Side-chain changes in a minibinder against a PilZ domain-containing protein

The target was a bacterial PilZ domain-containing protein.

Target sequence: MIAFGKKCPACNGHRLTARPRLSWLASLPTAQAYGCDECHQQIVVLFSLSVGIEHRHFVRKQLPPFFLVRIPGRTDQYARIKNISEGGLCFDQHYNAAPLPSRLLKLDLYNCNDGSSLEQLPAEIVTTTEQLLEINGLKTTVLNNCARFINLNQAQRKVLLSCLAQYGTAC

Starting minibinder sequence: PSAAERRFARNKSILTFFLGIAESRYRRGGVSAADLAEARRDYRDFIDSGSARDFRRAMRLLLRLIFN

Predicted starting complex, target first:
Amino acid sequence: MIAFGKKCPACNGHRLTARPRLSWLASLPTAQAYGCDECHQQIVVLFSLSVGIEHRHFVRKQLPPFFLVRIPGRTDQYARIKNISEGGLCFDQHYNAAPLPSRLLKLDLYNCNDGSSLEQLPAEIVTTTEQLLEINGLKTTVLNNCARFINLNQAQRKVLLSCLAQYGTAC
Amino acid sequence: PSAAERRFARNKSILTFFLGIAESRYRRGGVSAADLAEARRDYRDFIDSGSARDFRRAMRLLLRLIFN
């Protein structure tokens, strides 16, 4: 994908975060690497063009509040899902949550309504952002973690897609 | 244990986890005494019934008190 100007060619967003220089760009000093803050498209900006270097993206959806992420550890933690897609999810941790044990995790997607689960989803934390929320007049900090799924097997992918089709709604 | 017993134990663990967060927020003034009492009542109702309806009611309130 190509766009004129410095913007995301996938979603037309202008919020871009500079990324480390790609090694294959070493001979192109005018080439700058970015990630789109909105859709996470990887981008190379060269002169007045923005070129997407990874084309794959997934539509983000919301799930009903009876879906939770379980984060296994010494004691289990549960988190609210902000959004989810075939390729990953974002989840909120409350201010006093235990630190995540690793950037690489295996997460469970749990349907509390019927007790079904999709377990041991391999994921990598890509971004962690602090958010200030006002809840009942009290400001609090919530950690928003965005993770990508890594190498889901075919059975996991099929169940995830079925869940998104059955329960997912547009953000 | 049966599938239903495992589901109840898991749902109890989930509610216990979130109720603990709501109690912590109450001690810091972020949750009213009335709201905490309602959350505790909903938790008790789920323990007594084990029903999915009571679980959803308890969970909906706890998530509101913790996140929005």

All structures and binding outcomes described here were predicted by computer, not measured.

The first variant was I14F+F67V. In the starting design, which served as the parent, I14 in helix 1 lay against target L68 and Y78, and F67 in helix 3 against target R80, D92 and V142. The variant came out far behind in the prediction, and could not be placed reliably on the target. Extra bulk at position 14 or the loss of the ring at 67 could each have spoiled the fit.

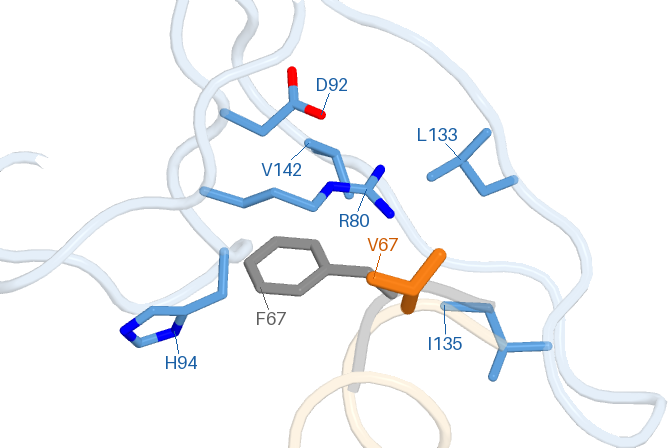
F67V laid onto the parent's pose near target R80, D92 and V142, with the old side chain gray, the new one orange and target residues blue. In every panel, a dashed line is a polar contact in that particular model; some don't hold up in repeat predictions, and the text doesn't count them.

I14V shortened the side chain that met target L68 and Y78. It was predicted to bind worse than the parent. Valine touched target Y78 and Y110 but no longer L68, and binder F67 lost its packing on target D92 and V142. The extra carbon of isoleucine probably helped seat the binder.

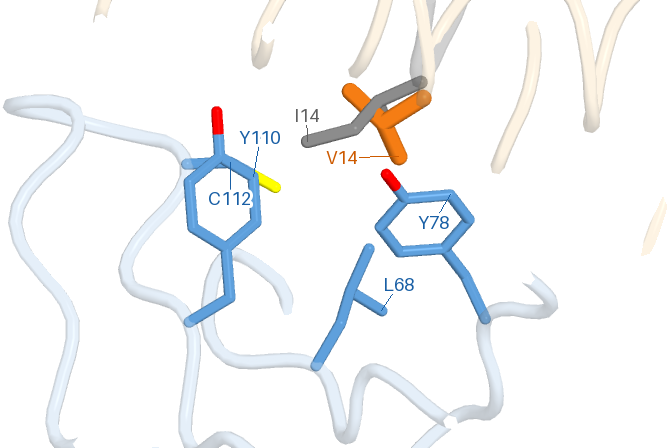
I14V beside target L68, Y78 and Y110.

I14F+G30Y altered the same contact with target L68 and Y78, along with a loop glycine that grazed target I135, N136 and L138. The pair was predicted to be severely damaging. No dependable bound structure emerged. Crowding by F14 was a plausible cause, although replacing a flexible glycine might also have strained the loop.

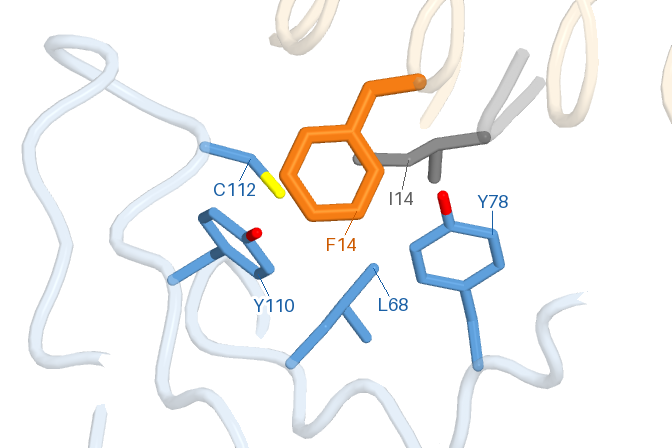
I14F among target L68, Y78, Y110 and C112.

R10L+F17L changed two residues of helix 1. R10 had rested on target Y110 and formed a salt bridge with target E119, while F17 had covered target Q77 and Y78. Predicted binding was much worse, and the binder's position was uncertain. Leucine offers neither a charge nor an aromatic face, and either loss could have mattered.

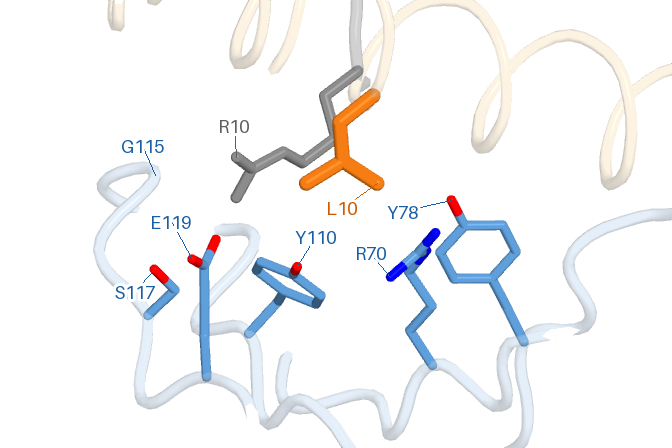
R10L near target Y110, G115 and E119.

R10N+F67H replaced the arginine beside target Y110 and E119 and the phenylalanine against target R80, D92 and V142. This variant fell far behind the parent in the prediction. Its contacts could not be assigned with confidence, but asparagine presumably lacked the reach of arginine, and histidine offered a smaller, more polar ring for packing.

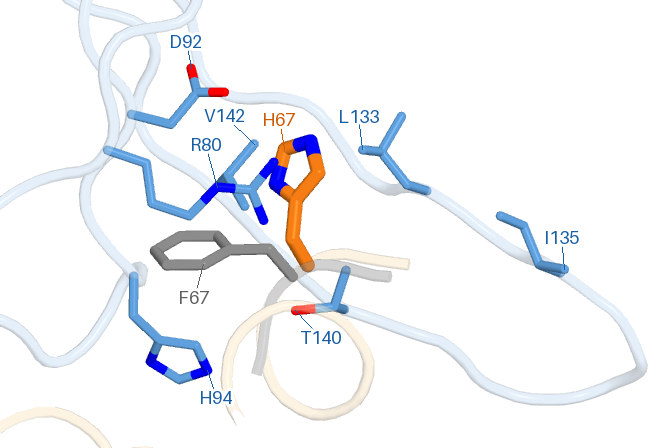
F67H near target R80, D92 and V142.

R10P+I14L changed neighbouring turns of helix 1, where R10 met target Y110 and E119 and I14 met target L68 and Y78. It was predicted to be highly damaging, with no trustworthy arrangement of the complex. Proline tends to break helices, which made it a likely cause, though the altered branching at position 14 could have contributed.

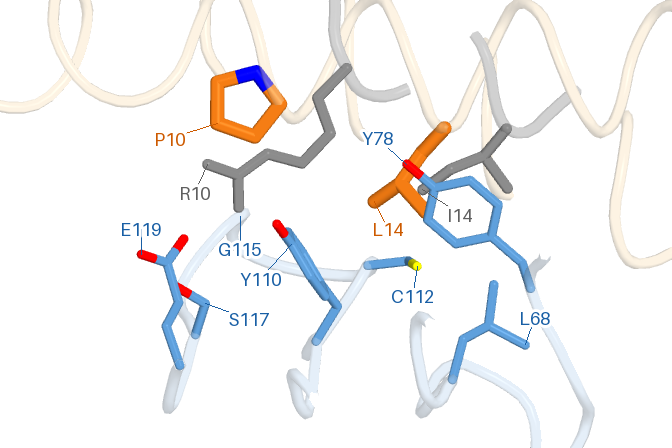
R10P+I14L with target L68, Y78, Y110 and E119.

F67Y added a hydroxyl to the ring lying against target R80, D92 and V142. It came out far ahead in the prediction and became the parent. Y67 still packed against target R80 and now hydrogen-bonded to the backbone of target R80 and D92. Tyrosine probably suited this site because its ring held a polar tip within reach of backbone groups in the target's strands.

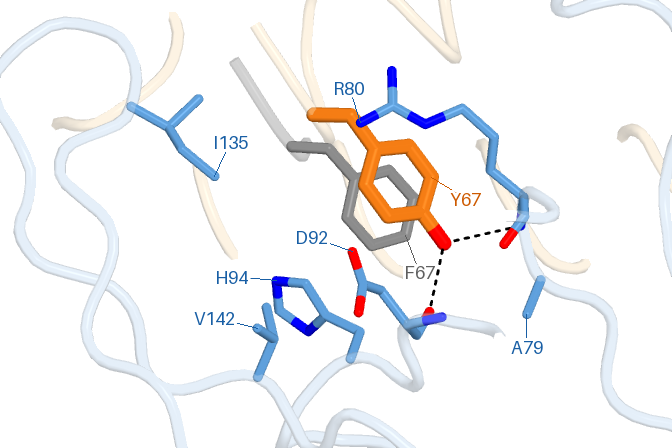
F67Y beside target A79, R80, D92 and H94.

S24N+G30T replaced a helix 1 serine hydrogen-bonded to target N96 and the loop glycine near target I135, N136 and L138. The pair was predicted to be tolerated, without advantage, and the parent was kept. T30 rested against target I135 and L138, but N24 only brushed target N96. Hydrogen bonds from binder R25 to target T140 and from binder Y67 to the target D92 backbone also disappeared, so gains and losses may have cancelled.

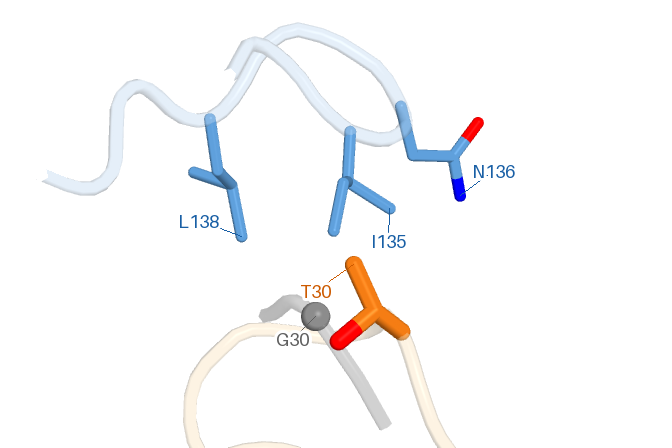
G30T beside target I135, N136 and L138.

R10F removed an arginine that, in this parent, lay on target Y110 and hydrogen-bonded to the backbone of target G115. The variant was predicted to bind much worse. F10 contacted target R70 and Y110, and binder N11 gained a hydrogen bond to target Y110. These contacts apparently could not substitute for the charged, hydrogen-bonding end of arginine.

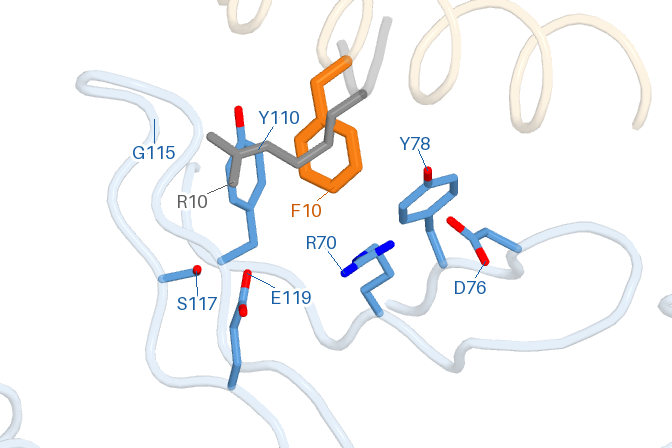
R10F among target R70, Y110, G115 and E119.

I21T+R25L lay farther along helix 1. I21 had touched target H94, while R25 had packed against target I135 and hydrogen-bonded to its backbone and to target T140. The pair was predicted to be advantageous, and both changes entered the parent. T21 and L25 preserved the packing on target H94 and I135, binder R28 took over the bond to target T140, and binder R56 and M59 reached target F66. Leucine plausibly suited its nonpolar partner, but the contributions of the two changes could not be separated.

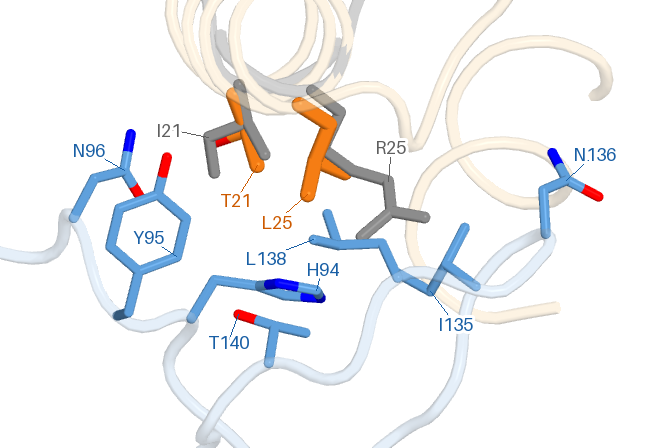
I21T+R25L with target H94, I135 and T140.

I66A trimmed a helix 3 residue that met target H94 through both its side chain and a backbone hydrogen bond. It came out level in the prediction, leaving the parent unchanged. The backbone bond survived, suggesting that the larger side chain was dispensable. Binder R56 shifted from target F66 to N113, while binder M59 and L63 lost contact with target L68 and F66, respectively.

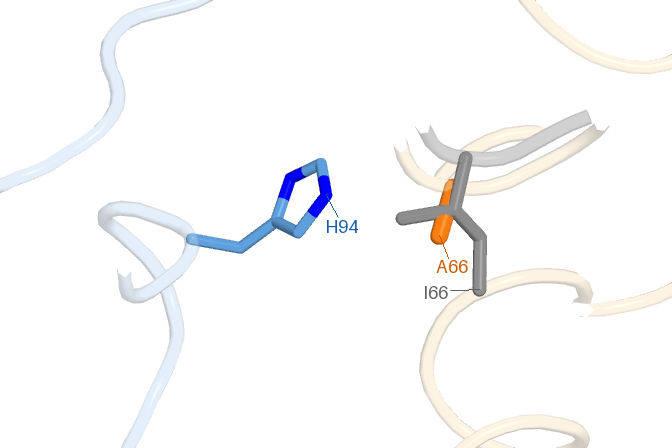
I66A beside target H94.

M59N+I66A combined that trimming near target H94 with replacement of a helix 3 methionine lying on target F66 and L68. This variant was predicted to bind better and became the parent. N59 only skimmed target L68 and C112, and A66 kept its backbone bond. Binder L63 and R56 left target F66, the former settling on target L68 and the latter packing against target N113 and bonding to its backbone. Since I66A alone had been neutral, the gain pointed to M59N, at least in this pairing. The shorter residue may have let its neighbours fit more closely.

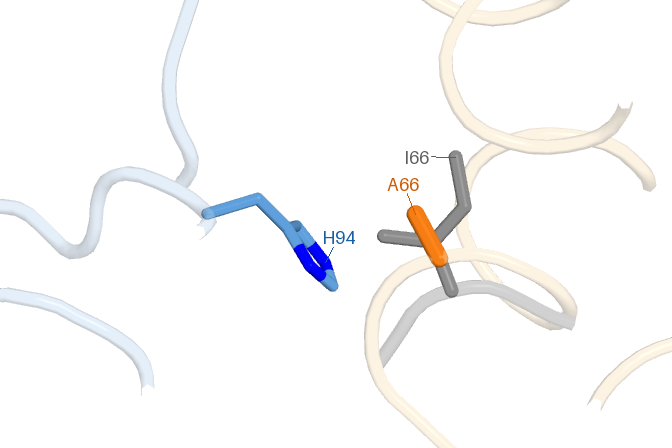
The I66A change of M59N+I66A, beside target H94.

R56K exchanged the helix 3 arginine that touched target N113 and bonded to its backbone. The change was predicted to be tolerated, with no gain, and was not carried forward. Lysine made the same contacts, so either long, positive side chain appeared adequate.

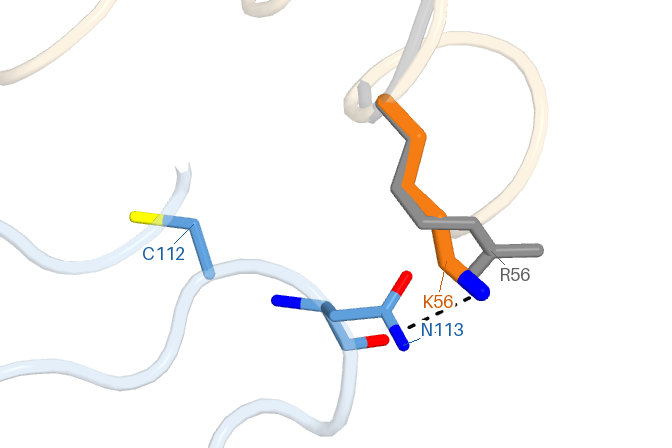
R56K beside target C112 and N113.

R7H+Y67M changed a helix 1 arginine with no lasting target contact in this parent, and the tyrosine that lay against target R80, D92 and H94 and bonded to the target backbone. The variant came out behind in the prediction. H7 was likewise unengaged, while M67 touched target A79 and R80 without hydrogen bonding. Binder L65 and N68 replaced G30 as backbone partners of target N136, and binder L25 and R28 lost their holds on target I135 and T140. Removal of the tyrosine was the likelier cause.

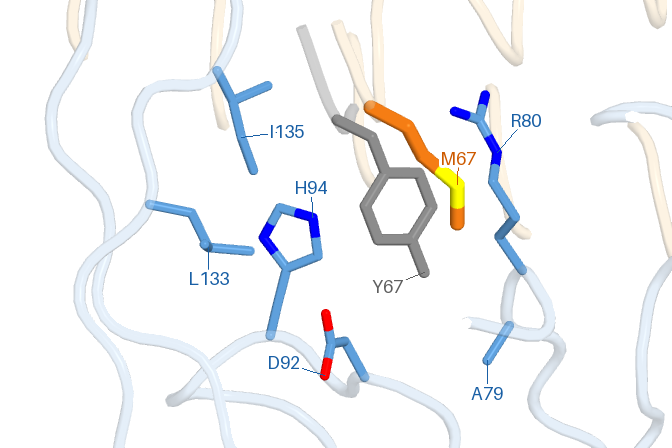
Y67M among target A79, R80, D92 and H94.

S13M+F55I replaced a helix 1 serine that touched and hydrogen-bonded to target Y78, and a helix 3 phenylalanine resting on target C112. Much worse binding was predicted. Both new side chains made only glancing contact, and binder L25, R28 and R56 lost interactions with target I135, T140 and N113, respectively. Such scattered losses suggested a shift of the whole binder, which either change might have caused.

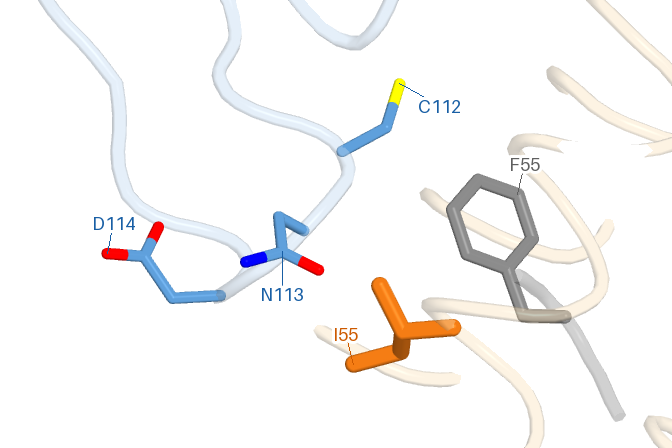
F55I near target C112, N113 and D114.

R10K+L63Y altered the arginine at target Y110 and G115 and the helix 3 leucine on target L68. The pair was predicted to be strongly damaging. K10 stayed on target Y110 but traded the G115 bond for a salt bridge with target E119, and Y63 lay against target R80. Despite new contacts from binder R7, N11 and F18, binder R56 let go of target N113 and Y67 lost its bond to the target R80 backbone. The bulky Y63 may have disturbed helix 3, although lysine could have shared responsibility.

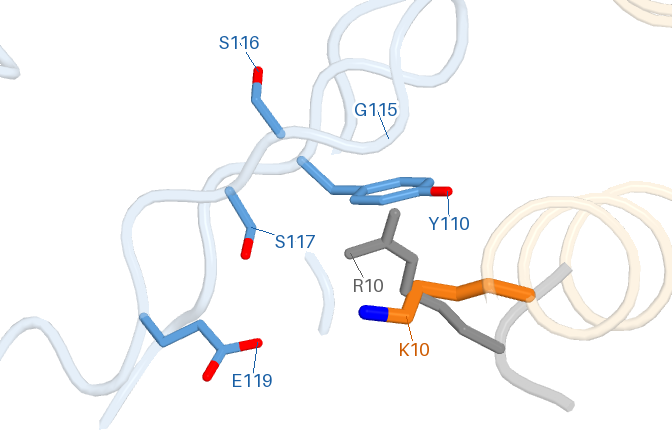
R10K near target Y110, G115 and E119.

R10E+A66L reversed the charge beside target Y110 and G115 and enlarged the alanine whose backbone bonded to target H94. It finished far behind the parent in the prediction. E10 formed a salt bridge with target R70 and a hydrogen bond to target Y78, but sat close to the target's negative D76. L66 added packing on target H94, while binder L25 and R56 lost target I135 and N113. Because position 66 had accepted both isoleucine and alanine, the charge reversal was the more probable cause.

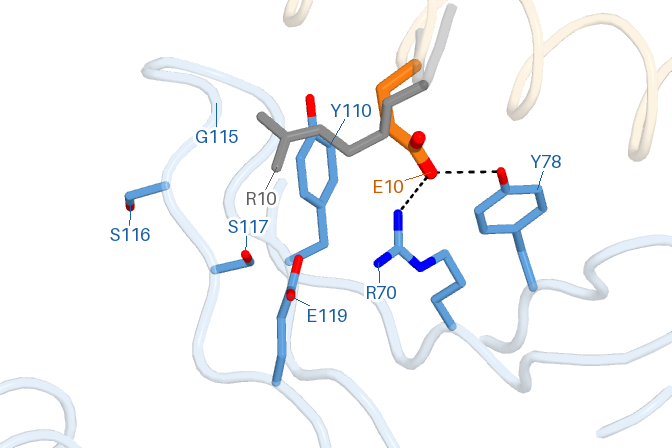
R10E among target R70, Y78, Y110 and E119.

S24N, this time alone, replaced the serine bonded to target N96. Predicted binding was about the same, and the parent was retained. N24 hardly reached target N96, which implied that this hydrogen bond contributed little.

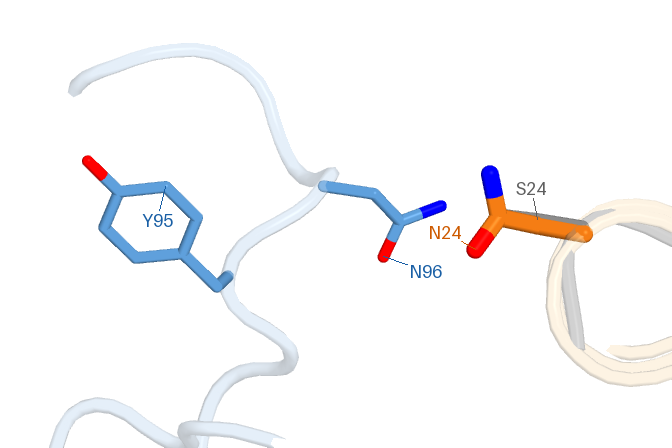
S24N beside target Y95 and N96.

A33E placed a charge on helix 2, at a position with no persistent target contact. It was predicted to be tolerated but brought no benefit and was not adopted. Glutamate also stayed clear of the target, presumably facing solvent.

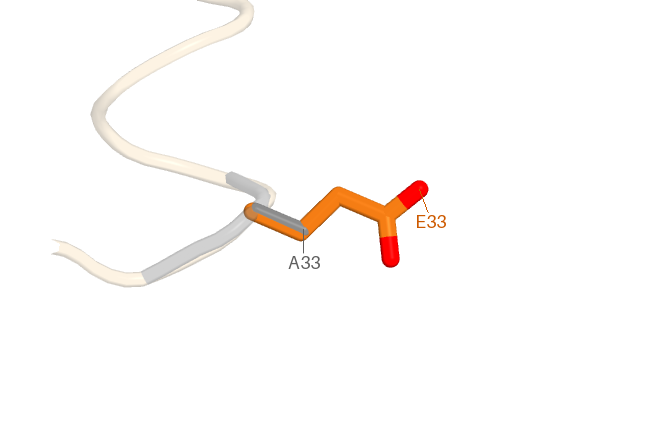
A33E, with no target residue close enough to be drawn.

The best design overall carried I21T+R25L+M59N+I66A+F67Y. It was predicted to bind far better than the starting design, and its interface was modelled with confidence.

Final minibinder sequence: PSAAERRFARNKSILTFFLGTAESLYRRGGVSAADLAEARRDYRDFIDSGSARDFRRANRLLLRLAYN

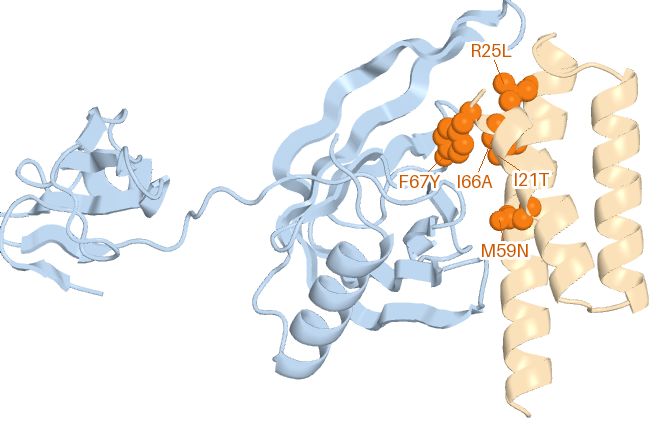
The final complex, with the target pale blue, the binder pale orange and the side chains that differ from the start as orange spheres.

The predictions favored a binder that presented helices 1 and 3 to the target and combined packing with hydrogen bonds to its backbone. The clearest preferences, each supported by a single change, were tyrosine at binder position 67 against target R80 and D92, arginine at 10 against target Y110 and G115, and isoleucine at 14 against target Y78 and Y110. Binder S13, F17 and F18 surrounded target Y78, while binder F55 and L63 covered target C112 and L68. The evidence for keeping these five was less direct, since F18 was never varied and the others changed only in pairs.

Around this core, the predictions favored binder T21 and L25 together against target H94 and I135, with binder R28 bonding to target Y95 and T140, and a short, polar N59 accompanied by A66. Binder position 56 accepted arginine or lysine, and positions 24 and 33 tolerated the substitutions tried. They disfavored every variant that replaced binder R10 or I14, or put valine, histidine or methionine at 67, even where new contacts formed elsewhere.